# Mutating a minibinder against Toxin PIN

The target is Toxin PIN from Neisseria, possibly a single domain of it: MRHEYAVHAGVYEDTWHDYETHKRRKIWRADVRGKRKEGFAWLQIRRLRKRFESKEEAKEWAAQVKADWVCNNFFALRKY

The starting minibinder is: EPPLPDMDFEPRTRREAEEQLRAYMRRADRLRRRLDAAIAAGGSPAEIDRLAFLSRAYYINAEDNFRQFLENN

All structures and changes in binding described here come from prediction, and none has been measured.

## M7F/I60N

Is M7F/I60N expected to increase the binder's affinity for the target? No; a decrease is expected, and the starting design remains the running best. In a binder loop, M7 lies along target strand residues Q44 to R47, whereas F7 packs against only Q44 and I45. In the binder's second helix, I60 rests on target R46 and F75, which the polar N60 hardly reaches. Either loss of packing could be responsible.

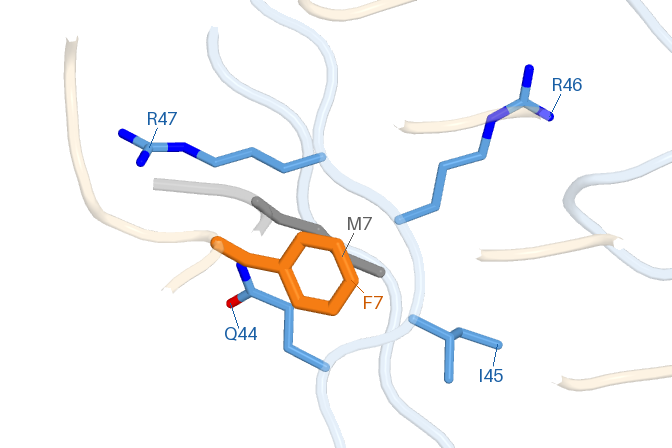
M7F beside target Q44 to R47, with the old side chain in gray, the new one in orange and target residues in blue. Dashes in these pictures mark polar contacts in a single prediction; the text counts only contacts that most of the models share.

## M7G/I60V/N73E

Would you agree that M7G/I60V/N73E binds better than the running best? Disagree; predicted binding is about equal, and the mutant is not kept. Binder G7 gives up methionine's packing but retains the backbone hydrogen bond to target R49, suggesting that this side chain is dispensable. Binder V60, still branched and hydrophobic, stays against target R46 and F75. Binder N73 only grazes the target, so E73 has little contact to lose.

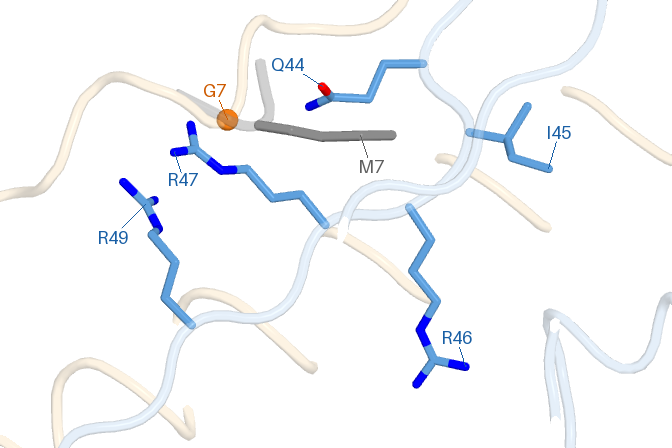
M7G with target Q44 to R47 and R49.

## D8W/E10N/D64S

Is D8W/E10N/D64S harmful or helpful? Very harmful, the prediction says. Binder D8 forms a salt bridge with target R47, binder E10 with target R29 and R49, and binder D64 with target R46. The mutant cannot be placed reliably on the target, so its contacts are unknown. Removing so much negative charge opposite an arginine-rich surface is a plausible cause.

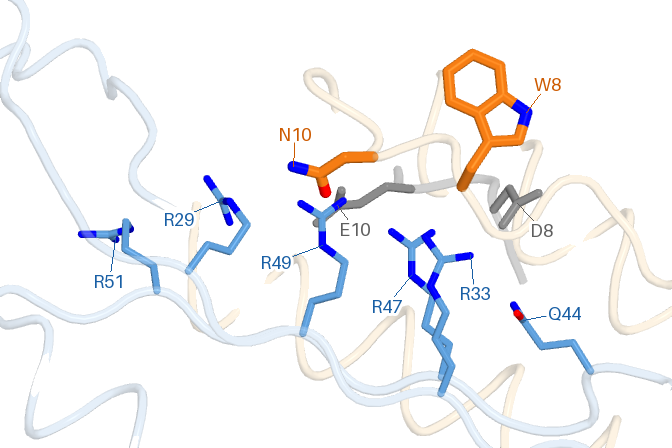
D8W/E10N with target residues including R29, R47 and R49.

## M7E/F53W

Relative to the running best, is M7E/F53W a tighter or a looser binder? Much looser, as modelled. Of methionine's packing partners on the target, binder E7 keeps only Q44, while binder W53 meets target R36, I45 and F75 just as phenylalanine does. Since glycine is tolerated at binder position 7, lost packing alone is a poor explanation. The new charge or the bulkier ring may be the problem.

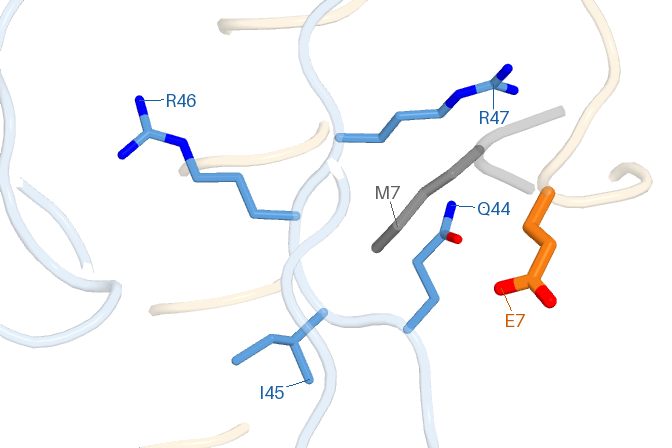
M7E alongside target Q44, I45, R46 and R47.

## L4N/I60D

Should L4N/I60D raise affinity? No; it is expected to lower it. Binder L4 leans on target L43, and binder I60 on target R46 and F75, but neither polar replacement holds a lasting contact. The binder shifts, drawing its M7 away from target Q44 to R46. Binder D60 forms no salt bridge with the nearby arginine, which suggests that this spot calls for hydrophobic surface.

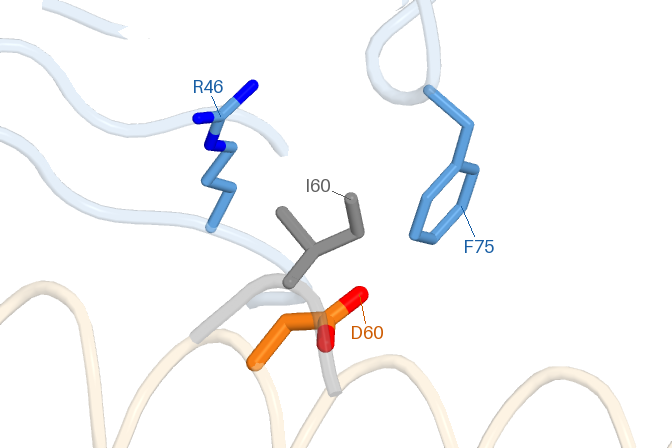
I60D with target R46 and F75.

## F53M/A57S

Is it fair to call F53M/A57S a better binder than the running best? Yes; it is predicted to bind better and becomes the running best. The flexible binder M53 stays against target R36 and I45 while leaving F75. Binder S57 trades alanine's contact with target F75 for packing on I45 and a hydrogen bond to its backbone.

Elsewhere, binder D49 gains bonds to target H3 and R36, and binder N61 to the backbone of target R47. A small hydroxyl group may suit the exposed strand backbone, though the two mutations cannot be credited separately.

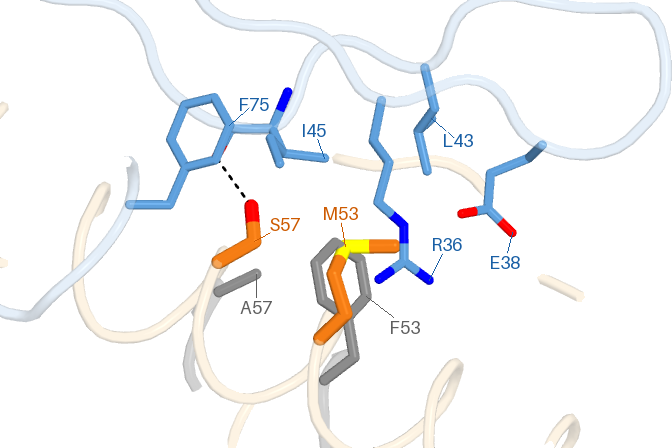
F53M/A57S among target R36, E38, L43, I45 and F75.

## R50E/R67Q

Does R50E/R67Q help or harm? It does great harm to computed binding and is set aside. In the running best, binder R50 forms a salt bridge with target E38. Its replacement pairs with target R36 but also puts a negative charge beside E38, and that repulsion may outweigh the new bridge. Binder Q67 also loses arginine's packing against target K79.

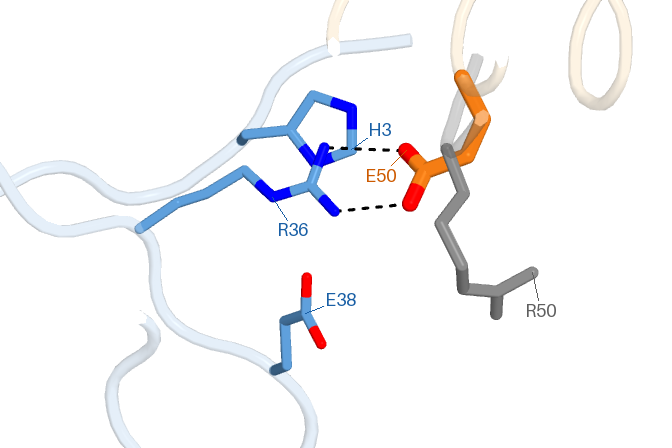
R50E near target H3, R36 and E38.

## Q68M/N72Q

Does Q68M/N72Q hold the target more tightly or more loosely than the running best? More tightly, by prediction, so both mutations are carried forward. Binder Q68 touches target L48 and R49, whereas M68 lies against target K50, whose long carbon chain can suit a hydrophobic partner. Binder Q72 keeps asparagine's packing on target R51 and adds contact with K50 and backbone hydrogen bonds with R51. Its extra reach may help secure the end of the helix, even as salt bridges to target R49 and K79 disappear.

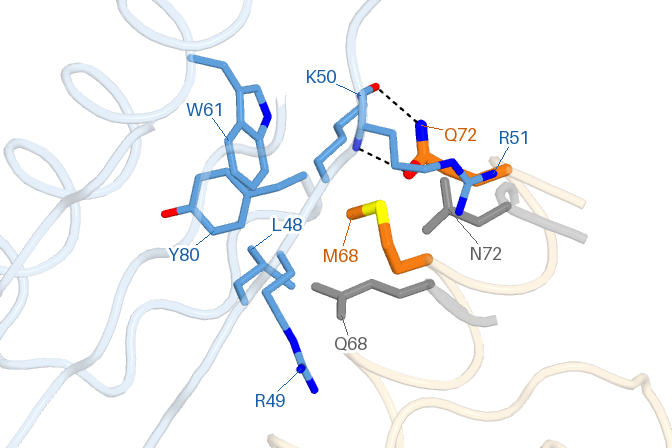
Q68M/N72Q with target L48 to R51, W61 and Y80.

## D49Q/M68Y

Is an increase in affinity expected from D49Q/M68Y? No; a large decrease is expected. Binder D49 touches target M1, hydrogen-bonds to H3 and forms a salt bridge with R36, and the neutral Q49 keeps none of this. Binder Y68 only brushes target R49 and K50, giving up methionine's packing. The helix seems to lose its hold at two distant points.

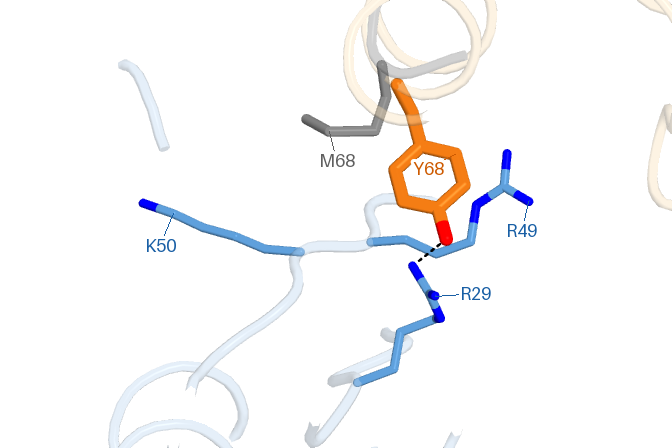
M68Y with target R29, R49 and K50, the old binder overlaid on the new pose.

## D8Q/N61M

Would you agree that D8Q/N61M improves on the running best? Disagree; predicted binding is far worse, and the binder sits differently on the target. Binder Q8 loses aspartate's salt bridge to target R47. The amide of binder N61 hydrogen-bonds to the target backbone at I45 and R47, whereas M61 only packs against I45 and R46. Those lost polar links probably help align the binder with the strand.

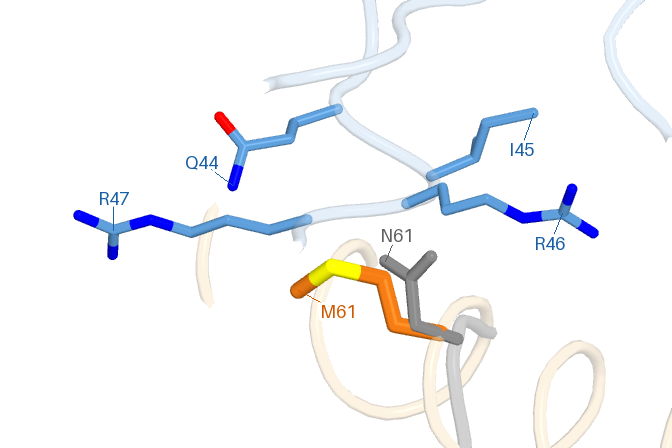
N61M with target Q44 to R47, the old binder overlaid on the new pose.

## R50N/M68Q

Is R50N/M68Q helpful or harmful? Harmful, according to the prediction. Binder N50 is short and uncharged, and the salt bridge to target E38 is lost. Binder Q68 returns to target L48 and gives up K50. Both substitutions of binder R50 accompany a decline, consistent with a useful positive charge there, although neither is tested alone.

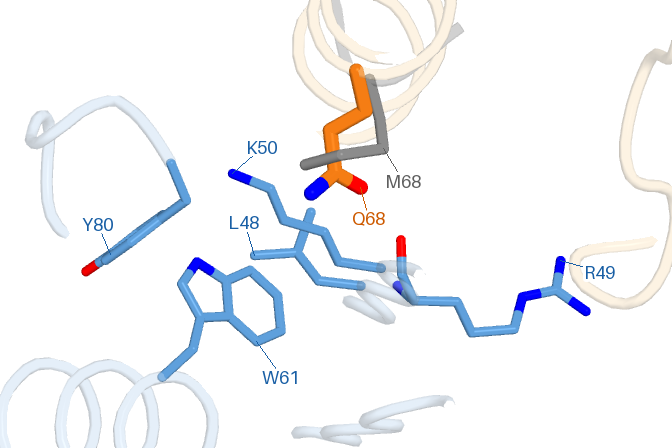
M68Q beside target L48, R49, K50, W61 and Y80.

## D49N/D64Q/R67Y

Compared with the running best, is D49N/D64Q/R67Y tighter or looser? Far looser, as computed. Binder N49 has nearly the shape of aspartate, yet scarcely meets target H3 and R36. Binder Q64 replaces the salt bridge to target R46 with a hydrogen bond, and binder Y67 loses contact with target K79. Neutral amides appear to be poor substitutes for acids opposite these two arginines.

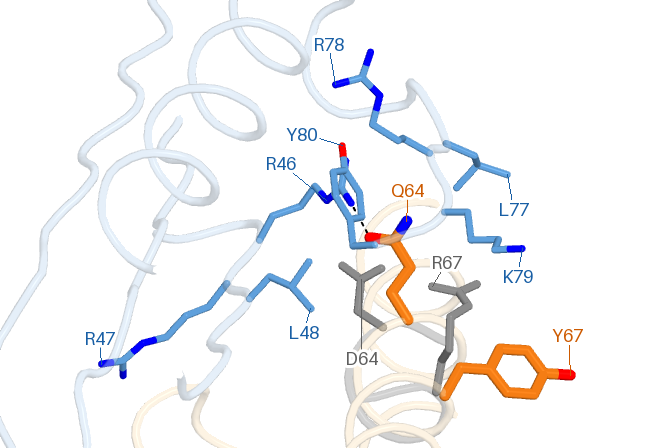
D64Q/R67Y with target residues including R46, L48 and K79.

## D8E/R56E/R67Q

Is D8E/R56E/R67Q expected to strengthen binding? No; little change is expected, and the running best stands. Binder E8 keeps the salt bridge to target R47 and adds one to R33. Binder E56 still rests on target F75 but loses the hydrogen bond to its backbone, and binder Q67 lets go of target K79. Gains and losses may cancel. The tolerance of R67Q here also points toward R50E as the main liability in R50E/R67Q.

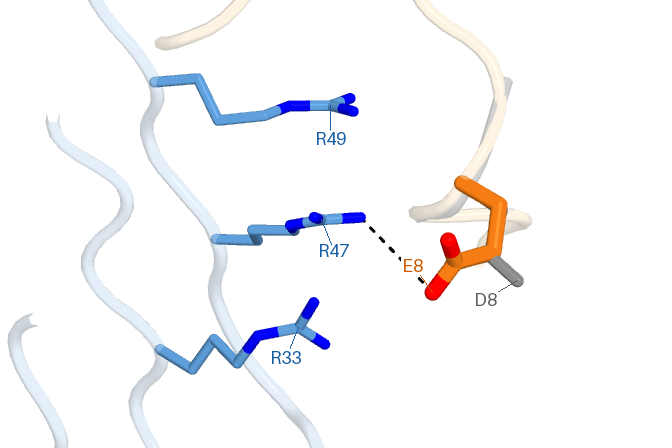
D8E with target R33, R47 and R49.

## D64E/M68Y

Can D64E/M68Y be called a better binder than the running best? No; it is predicted to bind worse. Binder E64 preserves both the salt bridge to target R46 and the packing on L48. Binder Y68 keeps methionine's contact with target K50, reaches L48 and W61, and hydrogen-bonds to the backbone of Y80. These richer contacts do not explain the decline.

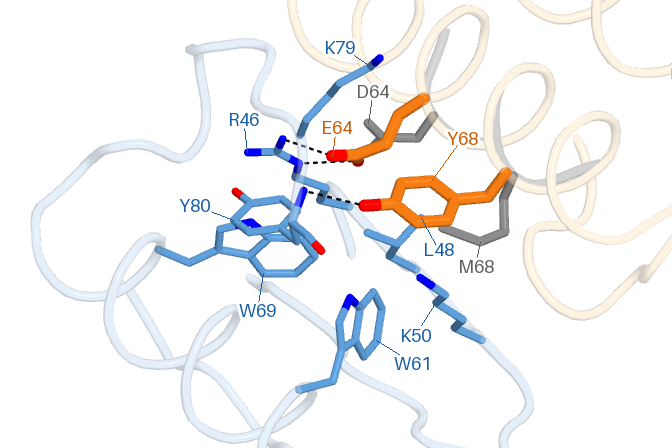
D64E/M68Y with target residues including R46, L48, K50, W61 and Y80.

## I60Y/E71L

Does I60Y/E71L harm or help? It is predicted to do severe harm, and no dependable bound arrangement emerges. In the running best, binder I60 nestles against target R46 and F75, while binder E71 only skims target K50 and Y80. Tyrosine may be too large for a site that accepts isoleucine and valine, but an effect of E71L cannot be excluded.

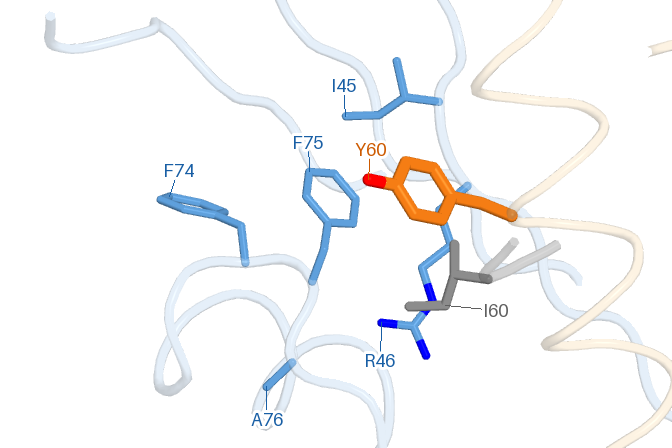
I60Y near target I45, R46, F74, F75 and A76.

## M7F/M53S

Is M7F/M53S a tighter or a looser binder than the running best? Looser, in the model. Binder F7 retains the backbone hydrogen bonds to target R47 and R49, but its packing shrinks to R47. Binder S53 hydrogen-bonds to target R36 in place of methionine's packing across R36, L43 and I45. Serine may be too small and polar to cover that partly hydrophobic patch.

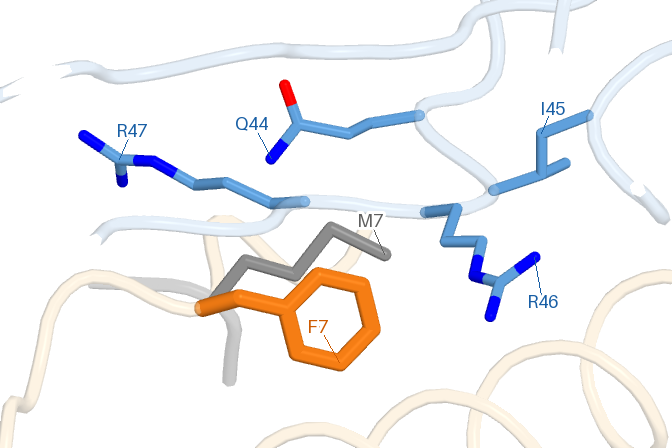
M7F with target Q44, I45, R46 and R47.

## L4P/E10Q/R27Y

Should L4P/E10Q/R27Y increase affinity? Yes, an increase is expected, and this mutant becomes the running best. Binder Q10 exchanges glutamate's salt bridge with target R29 for packing on R29 and R49 and a hydrogen bond to R49. Binder P4 loses leucine's contact with target L43, and binder position 27 has no stable target contact before or after.

Meanwhile, binder R12 gains a salt bridge to target D14 and a hydrogen bond to the backbone of T15, despite approaching the positive R29. A repositioned loop may account for the gain, but no single mutation is isolated.

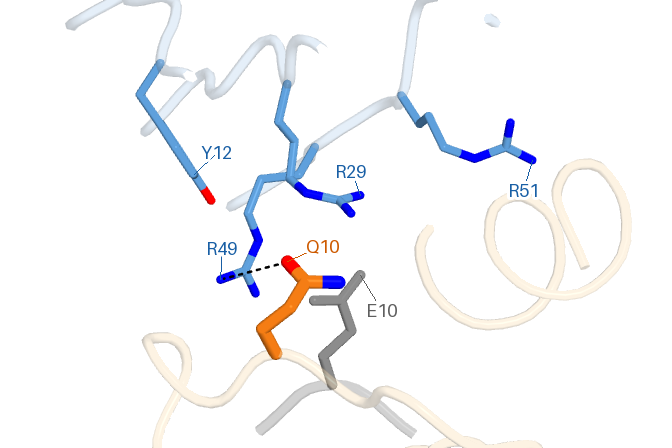
E10Q among target Y12, R29, R49 and R51.

## T13I/D64V

Would you agree that T13I/D64V outdoes the running best? Disagree; computed binding is far worse, and the mutant's placement is too uncertain to assign contacts. Binder T13 has no lasting partner on the target, whereas binder D64 forms a salt bridge with target R46 that valine cannot make. Losing that acid is the likelier cause, though T13I could disturb the binder's own loop.

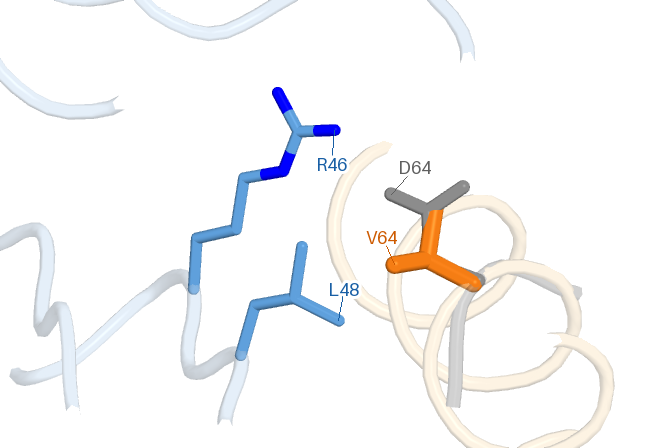
D64V with target R46 and L48, the mutant overlaid on the earlier design's pose.

## Q10E/M53F/Q72N

Is Q10E/M53F/Q72N harmful or helpful? Strongly harmful, by prediction. All three mutations restore starting residues. Binder E10 regains its salt bridge to target R29, but binder R12 loses target D14 and T15. Binder F53 has the same partners as methionine, and the shorter binder N72 no longer packs on target K50. The result supports the three replaced residues as a group without ranking them.

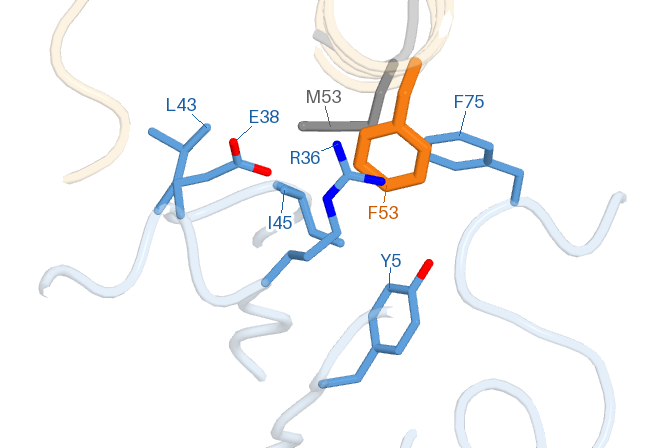
M53F with target residues including R36, I45 and F75.

## L4P/E10Q/R27Y/F53M/A57S/Q68M/N72Q

The best design overall carries these seven mutations and is predicted to bind far better than the start, with a confidently modelled interface.

Its sequence is: EPPPPDMDFQPRTRREAEEQLRAYMRYADRLRRRLDAAIAAGGSPAEIDRLAMLSRSYYINAEDNFRMFLEQN

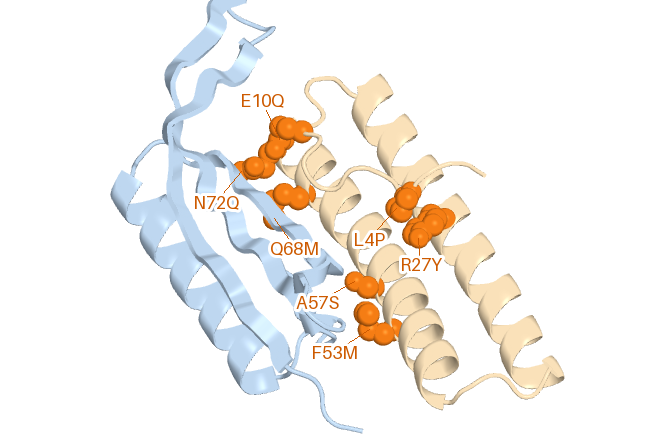
The whole final complex, with the target in pale blue, the binder in pale orange and side chains that differ from the start as orange spheres.

## What this target wants from a binder

The predictions favor a binder that follows the target strand from L43 to R51 and hydrogen-bonds to its backbone. The binder does so through its main chain at positions 7 to 9 and through the polar side chains of S57, N61, N65 and Q72. Because every mutant combines mutations, preferences at single positions are inferences.

Charge is favored at specific sites: acids at binder positions 8, 49 and 64 facing target R47, R36 and R46, and arginine at binder position 50 facing target E38. Not every target arginine needs an acid, since the best design has neutral Q10 beside target R29 and R49, with binder R12 reaching target D14.

For packing, the predictions favor medium-sized hydrophobic residues: binder M53 against target R36, I45 and F75, binder I60 or V60 against target R46 and F75, and binder M68 against target K50. In the binder, they argue against aromatic rings at positions 7, 53, 60 and 68, polar residues at 60, and giving up the charge at 49, 50 or 64.